The target is a DUF4286 domain-containing protein from the Microgenomates group.

Target sequence: MKVLQWSMTIPNNKEQAFIKWFDEFAGPTLEGFGAKKHELHKVEDKQIIGRQTLEKNRFIERVYFEDSFNLPDYFTNVKNNSEAHKLSQSYEEIFGATDIELRILVSP

Starting nanobody, numbered sequentially rather than by an antibody scheme: EVQLVESGGGLVQPGGSLRLSCAASGFDIYYAVQSWVRQAPGKGLEWIGRIFSRIGINYNPSLKSLVTISRDNSKNTLYLQMNSLRAEDTATYYCATRSFEDDDPDKYYWGQGTTVTVSS

This is the structural model for those sequences.
């Protein structure tokens, strides 16, 4: 599986709406774009091991694709597809997401 | 201000078809879960179905063969297509909306309704 891992900070007052939106709308829409699985996790504020961070209300989104999936084509499609583009913009524009990071995870 | 205005109701003969509209303002329906609900005279509310994305539509199983829900994001409008109408479909039809743009995603907004009468 190839995994797109997004991480972001969501304001407290938007948290409930963001979680519901991801579960009911964003996740299913991403599966319509070819994802096999989607997950959303809230990071606990307390650091167990390592340097304590100042990050609060941090969320991790994981979107899973088959290894054969063409990620470059996917990113091009997001850029050119109005529905996919609007979905990607919603994190910041509707839910106030900040400090957005994307990493690609692959099997070692 | 959130507003929902249903239209397209009226008198229709048995076997006929009708399309109802729900024009939304004050929010973008792209970020909304919208439902159709009807109330026949002297009866309780009956849920017809909901739409939350192009592919995310759920119907009341007893009505699934009779109705189609769609929406046009460019017009900010929700639709209900009804076919093969019968007298028991006589009701006031409402659209109800909750929006993820609202901090409370469980808050519902309702329109005033549009009345459909199926009669010979």
């Amino acid at each position: 599986m190839k995994v797109l891992q997004w991480s972001m900070t969501i304001p407290n007052n938007k948290e409930q709406a963001f979680i519901k939106w991801f579960d009911e709308f964003a996740g299913p829409t991403l599966e319509g774009f070819g994802a096999k699985k989607h997950e959303l996790h809230k990071v606990e504020d307390k650091q167990i091991i390592g340097r304590q961070t100042l990050e609060k209300n941090r969320f991790i989104e994981r979107v899973y694709f088959e290894d054969s999936f063409n990620l470059p084509d996917y990113f091009t499609n997001v850029k050119n597809n109005s529905e996919a583009h609007k979905l990607s913009q919603s994190y910041e524009e509707i839910f106030g997401a900040t400090d957005i990071e994307l990493r690609i995870l692959v099997s070692p | 201000e959130v507003q929902l205005v249903e239209s397209g109701g009226g008198l229709v003969q048995p076997g006929g078809s009708l399309r109802l509209s729900c024009a939304a303002s004050g929010f973008d329906i792209y970020y909304a879960v919208q439902s159709w609900v009807r109330q026949a005279p002297g009866k309780g509310l009956e849920w017809i179905g909901r739409i939350f994305s192009r592919i995310g539509i759920n119907y009341n199983p007893s009505l699934k063969s009779l109705v189609t829900i769609s929406r046009d994001n460019s017009k900010n409008t929700l639709y209900l297509q009804m076919n093969s109408l019968r007298a028991e479909d006589t009701a006031t039809y409402y659209c109800a909306t909750r929006s993820f743009e609202d901090d409370d995603p469980d808050k519902y907004y309702w329109g005033q309704g549009t009345t459909v009468t199926v009669s010979s």

Nothing here is measured; all structures and effects on binding are a model's predictions.

## Step 1: Positions 31 and 100

In the binder, we change tyrosine 31 to tryptophan and phenylalanine 100 to methionine. Tyr31, in CDR1, rests against target Lys86, Ser90 and Ile94 and hydrogen-bonds to Ser90. Phe100, in CDR3, contacts target Lys20, Trp21, Glu24 and Phe95.

Predicted affinity is much lower, and the model cannot place the variant reliably. Losing either the hydroxyl at 31 or the ring at 100 could be responsible. The starting design remains the template, the best design so far and the basis for further edits.

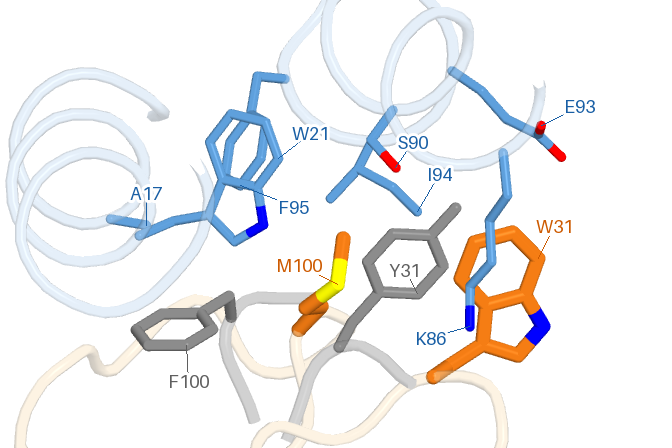
Trp31 and Met100 with target Trp21, Ser90, Ile94 and Phe95, showing old side chains in gray, new ones in orange and target residues in blue. The close-ups each come from a single predicted structure, whose polar contacts are dashed; only those that persist from model to model count as bonds in the text.

## Step 2: Position 105

The edit is proline 105 to alanine, in CDR3. The proline lies against Gln16, Ala17 and Lys20 on a target helix.

The variant has lower predicted affinity and is set aside. Its binding geometry is uncertain, but alanine offers less surface and a freer backbone, either of which might loosen this contact.

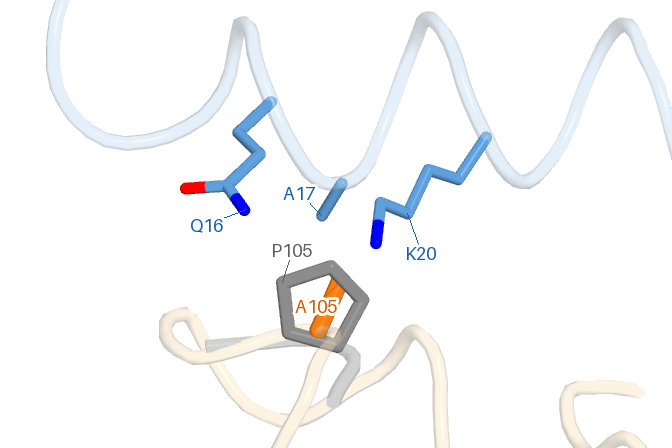
Proline 105 to alanine, beside target Gln16, Ala17 and Lys20.

## Step 3: Positions 31, 53, 98 and 103

This step combines tyrosine 31 to isoleucine, serine 53 to arginine, arginine 98 to isoleucine and aspartate 103 to serine. Tyr31 bonds to target Ser90, and Ser53 in CDR2 touches target Phe25. In CDR3, Arg98 and Asp103 form salt bridges with target Glu24 and Lys14, respectively.

The template stays, since predicted affinity is far lower. No dependable complex emerges. Lost polar pairings or crowding at 53 are plausible causes, but cannot be separated.

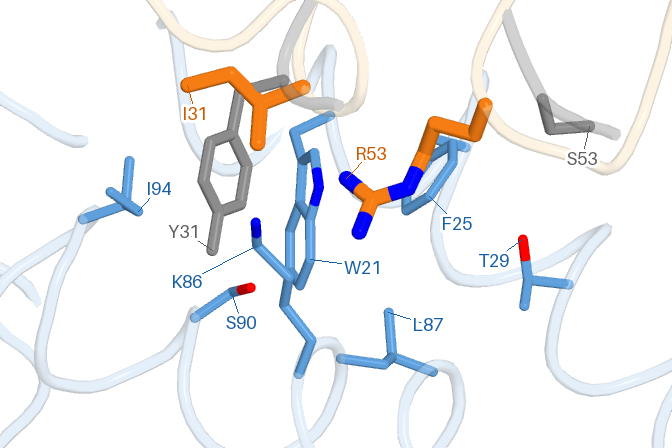
Tyrosine 31 to isoleucine and serine 53 to arginine, overlaid on the template's pose near target Phe25, Lys86 and Ser90.

## Step 4: Position 52

In CDR2, we change phenylalanine 52 to isoleucine. The original ring leans on target Glu24.

Predicted affinity is much higher, and this variant becomes the template. Ile52 keeps the Glu24 contact and also reaches target Phe25. A compact, branched side chain probably fits this stretch of helix better than a broad ring.

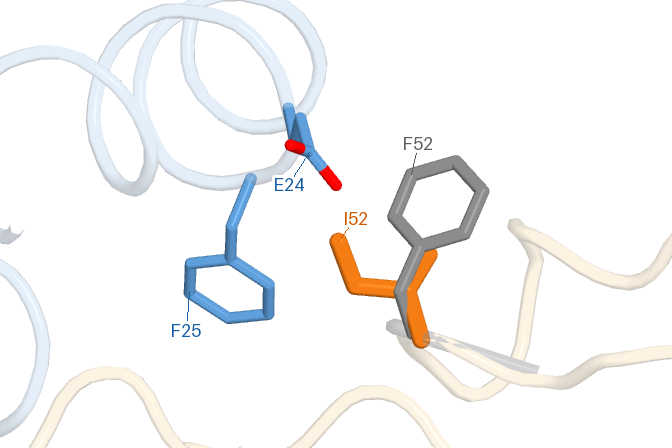
Phenylalanine 52 to isoleucine, with target Glu24 and Phe25.

## Step 5: Positions 30 and 56

The edits are tyrosine 30 to tryptophan in CDR1 and glycine 56 to asparagine in CDR2. Tyr30 sits against target Phe25 and Lys86, while Gly56 has no consistent partner.

Together they give higher predicted affinity, and both enter the template. Trp30 retains those contacts and also packs against target Glu83 and Leu87, whereas Asn56 only grazes Glu24. The larger ring, spanning two helices, is the likelier contributor, although neither edit is tested alone.

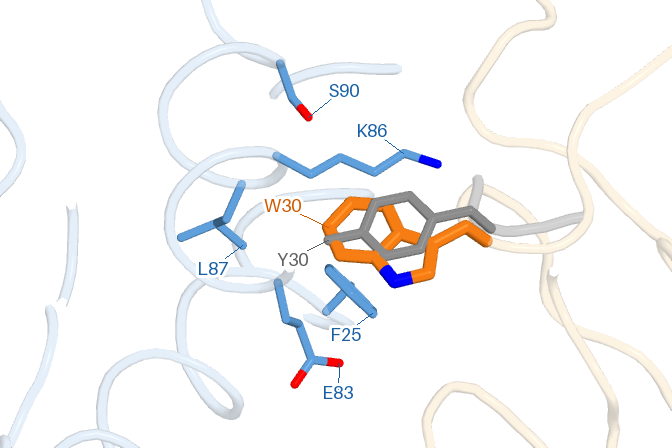
Tyrosine 30 to tryptophan, among target Phe25, Glu83, Lys86 and Leu87.

## Step 6: Positions 31 and 52

Here tyrosine 31 to histidine accompanies isoleucine 52 to methionine. Tyr31 lies along target Lys86, Ser90 and Ile94, and Ile52 covers Glu24 and Phe25.

With much lower predicted affinity, the pair is dropped. The model finds no convincing arrangement. Histidine may be too short to replace tyrosine's hydrogen bond, and flexible methionine may pack less firmly.

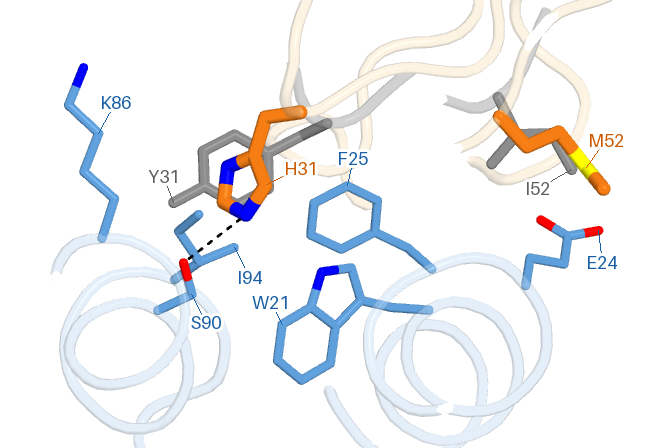
Tyrosine 31 to histidine and isoleucine 52 to methionine, near target Glu24, Phe25 and Ser90.

## Step 7: Positions 31 and 33

Within CDR1, we change tyrosine 31 to valine and valine 33 to aspartate. Tyr31 supplies the bond to target Ser90, and Val33 brushes target Glu24.

Predicted affinity is far lower, so neither edit is kept. The variant's placement is unresolved. Valine lacks tyrosine's reach and hydroxyl, and Asp33 might repel the similarly charged Glu24.

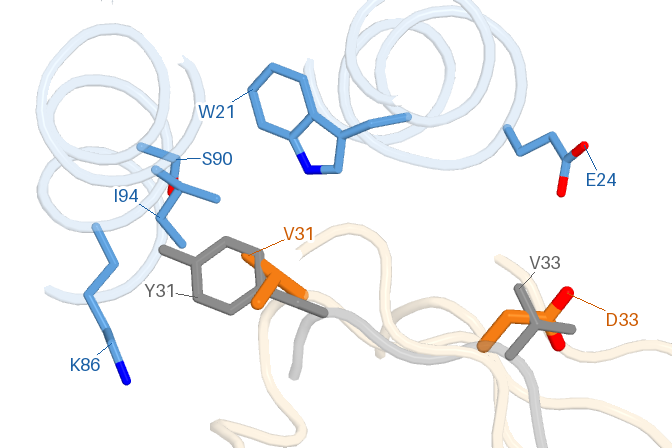
Tyrosine 31 to valine and valine 33 to aspartate, near target Glu24, Ser90 and Ile94.

## Step 8: Positions 52, 55, 100 and 105

The edits are isoleucine 52 to leucine, isoleucine 55 to glutamine, phenylalanine 100 to tyrosine and proline 105 to glutamine. In CDR2, Ile52 meets target Glu24 and Phe25, and Ile55 skims Pro28 and Thr29. Phe100 sits among target Lys20, Trp21, Glu24 and Phe95, and Pro105 against Gln16, Ala17 and Lys20.

The result is higher predicted affinity, and all four edits join the template. Tyr100 hydrogen-bonds to Glu24 while keeping its other neighbors. Gln105 preserves proline's contacts and bonds to Gln16 through its own backbone. These bonds may outweigh the losses: Leu52 no longer packs against Phe25, Gln55 has no lasting contact, and binder Asp106 loses its salt bridge to Lys20. No single edit can take the credit.

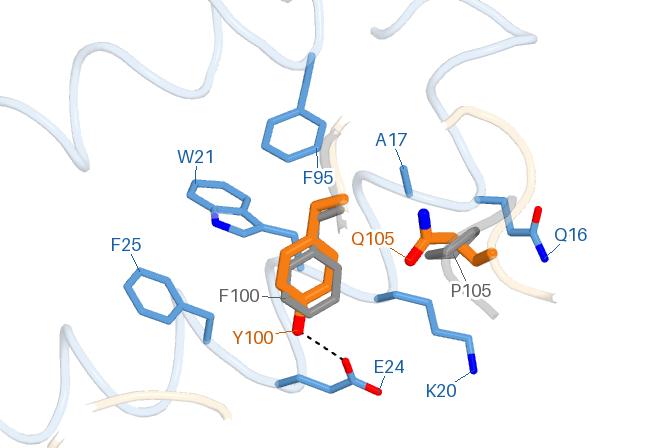
Phenylalanine 100 to tyrosine and proline 105 to glutamine, with target Gln16, Lys20, Trp21 and Glu24.

## Step 9: Position 100

We change tyrosine 100 to arginine. The tyrosine bonds to target Glu24 and nestles against Lys20, Trp21 and Phe95.

This edit alone makes predicted affinity much lower, and Tyr100 stays. The model settles on no clear complex. Arginine could in principle pair with Glu24, but it probably replaces the aromatic packing poorly and brings positive charge near Lys20.

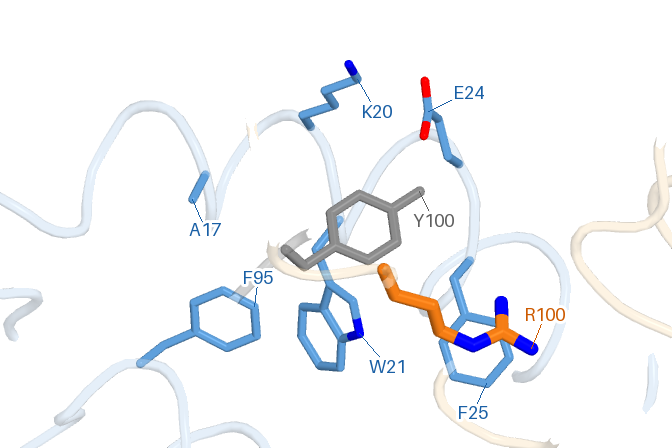
Tyrosine 100 to arginine, among target Lys20, Trp21, Glu24 and Phe95.

## Step 10: Positions 30 and 105

This step pairs tryptophan 30 to phenylalanine with glutamine 105 to tyrosine. Trp30 covers target Phe25, Glu83, Lys86 and Leu87, while Gln105 meets Gln16, Ala17 and Lys20.

Predicted affinity is far lower, leaving the template unchanged. Phe30 keeps the same partners, but Tyr105 retains only Lys20. Elsewhere, Tyr31 loses target Ser90 and Tyr100 loses Lys20, while binder Gln55 and Asn56 gain hydrogen bonds to Thr29 and the Glu24 backbone. Such scattered changes suggest that the binder shifts, perhaps to accommodate the bulky Tyr105.

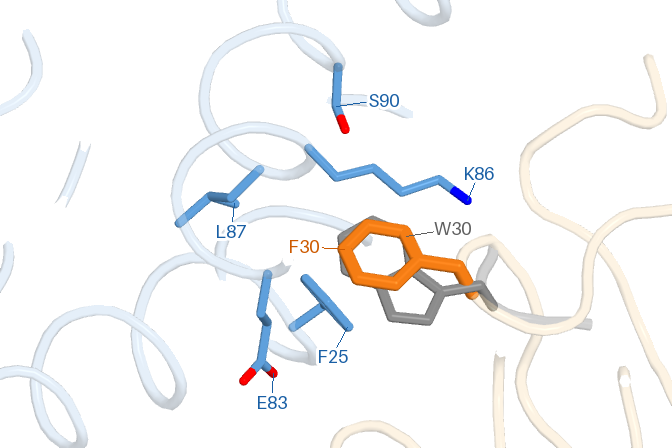
Tryptophan 30 to phenylalanine, with target Phe25, Glu83, Lys86 and Leu87.

## Step 11: Position 102

The edit is aspartate 102 to alanine, at a CDR3 position in marginal contact with target Ala17.

Lower predicted affinity means Asp102 is retained. Alanine makes the same faint contact, so the interface does not explain the result; an effect on loop shape is possible.

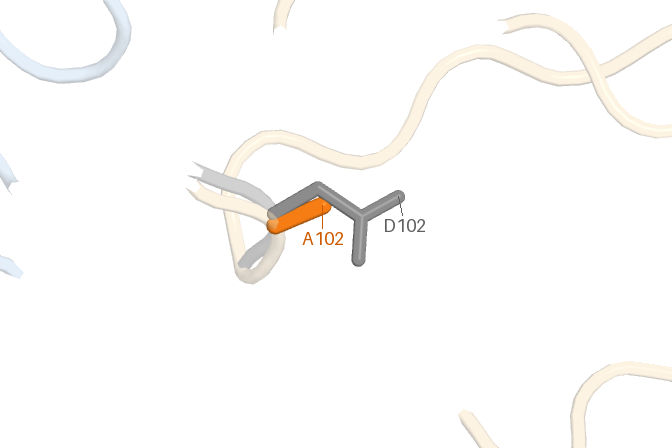
Aspartate 102 to alanine, with no target residue near enough to draw.

## Step 12: Positions 30 and 105 again

Now tryptophan 30 to phenylalanine comes with glutamine 105 to proline. Trp30 reaches from target Phe25 to Leu87, and the Gln105 backbone bonds to target Gln16.

Predicted affinity is lower, and the template stands. Phe30 loses Leu87. Pro105 keeps the packing but, lacking a backbone NH, cannot donate a hydrogen bond. The restored salt bridge from binder Asp106 to Lys20 apparently does not compensate. The penalty is milder than in step 10, which differs only at 105, suggesting that proline fits there better than tyrosine.

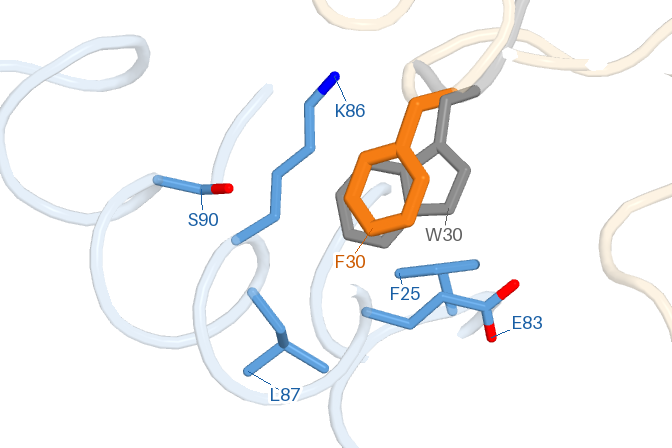
Tryptophan 30 to phenylalanine, beside target Phe25, Lys86 and Leu87.

## Step 13: Positions 30, 31, 52 and 105

We combine tryptophan 30 to phenylalanine, tyrosine 31 to aspartate, leucine 52 to isoleucine and glutamine 105 to proline. Both CDR1 rings contact target Lys86, Leu52 touches Glu24, and Gln105 bonds to Gln16.

The combination has much lower predicted affinity and is discarded. It cannot be positioned with confidence. Only Asp31 and Ile52 distinguish it from step 12, and since Ile52 serves well in earlier templates, losing Tyr31 is the likelier cause of the extra penalty.

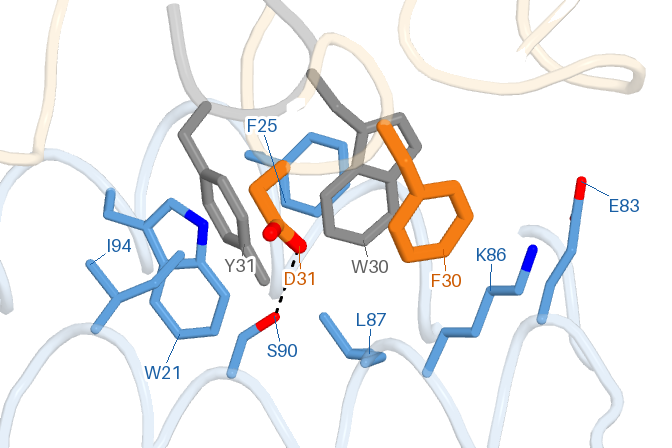
Tryptophan 30 to phenylalanine and tyrosine 31 to aspartate, near target Phe25, Lys86, Ser90 and Ile94.

## Step 14: Position 106

In CDR3, we change aspartate 106 to glutamate. In this template, Asp106 only brushes target Gln16.

Predicted affinity is essentially unchanged, and the aspartate stays. Glu106 touches Gln16 just as lightly, so a longer side chain of the same charge seems to matter little.

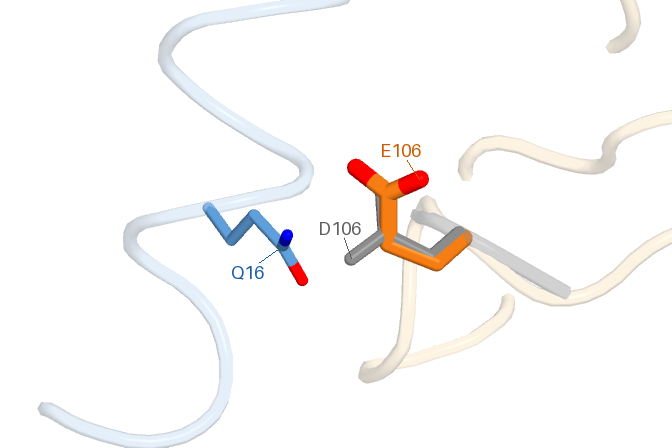
Aspartate 106 to glutamate, beside target Gln16.

## Step 15: Positions 98 and 103

The edits are arginine 98 to glutamate and aspartate 103 to asparagine. Arg98 pairs with target Glu24 but lies near the positive Lys20. Asp103 pairs with target Lys14 and both touches and hydrogen-bonds to Asn13.

Predicted affinity comes out far lower, and both original residues remain. No trustworthy geometry is available. Any relief of repulsion from Lys20 is probably outweighed by giving up both salt bridges and placing an acid beside Glu24.

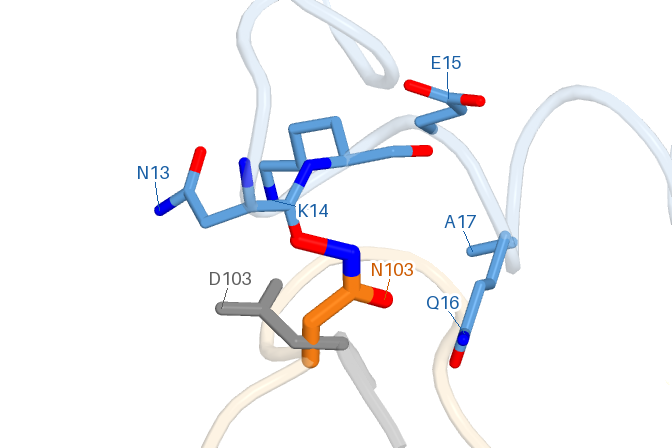
Aspartate 103 to asparagine, near target Asn13 and Lys14.

## Step 16: Position 104

We change aspartate 104 to phenylalanine. This CDR3 residue makes glancing contact with target Gln16.

The edit gives lower predicted affinity and is not adopted. Phe104 also just grazes Gln16, so the contacts offer no explanation, though the ring may be left exposed to water.

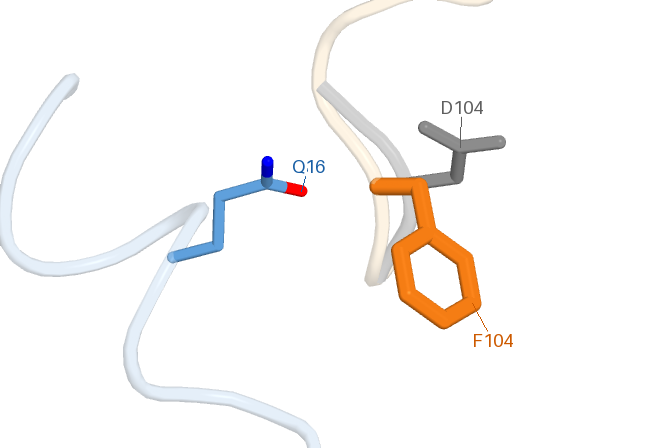
Aspartate 104 to phenylalanine, beside target Gln16.

## The resulting design

The best of the series is the template from step 8, with much higher predicted affinity than the start. It carries Trp30, Leu52, Gln55, Asn56, Tyr100 and Gln105.

Final sequence: EVQLVESGGGLVQPGGSLRLSCAASGFDIWYAVQSWVRQAPGKGLEWIGRILSRQNINYNPSLKSLVTISRDNSKNTLYLQMNSLRAEDTATYYCATRSYEDDDQDKYYWGQGTTVTVSS

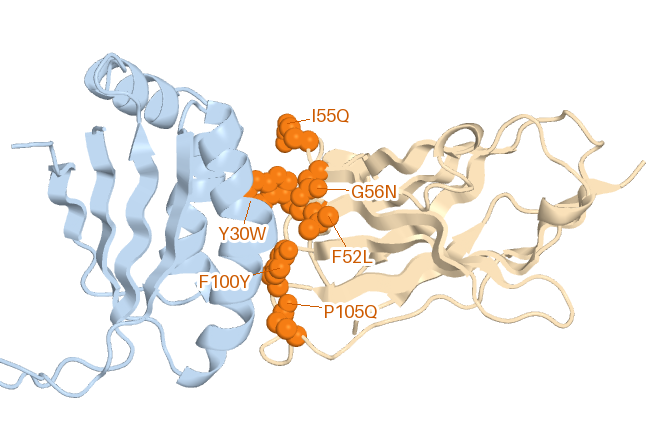
The final complex, with the target pale blue, the binder pale orange and side chains that differ from the start as orange spheres.

The predictions favor aromatic side chains against this target's helices: tryptophan at binder position 30, spanning target Phe25 and Leu87; tyrosine at 31, bonding to Ser90; and tyrosine at 100, meeting Trp21 and Phe95 while bonding to Glu24. At 52, isoleucine is preferred to phenylalanine, and leucine works in combination. At 105, glutamine offers packing and a backbone hydrogen bond. Around these, the favored design pairs binder Asp28, Arg98 and Asp103 with target Lys86, Glu24 and Lys14, and keeps the small Ser53 against Phe25.

The predictions argue against arginine at 100, alanine at 102 or 105, phenylalanine at 104 and probably tyrosine at 105. Every variant that replaces Trp30, Tyr31 or the Arg98 and Asp103 pair also has lower predicted affinity, although that evidence comes only from combined edits.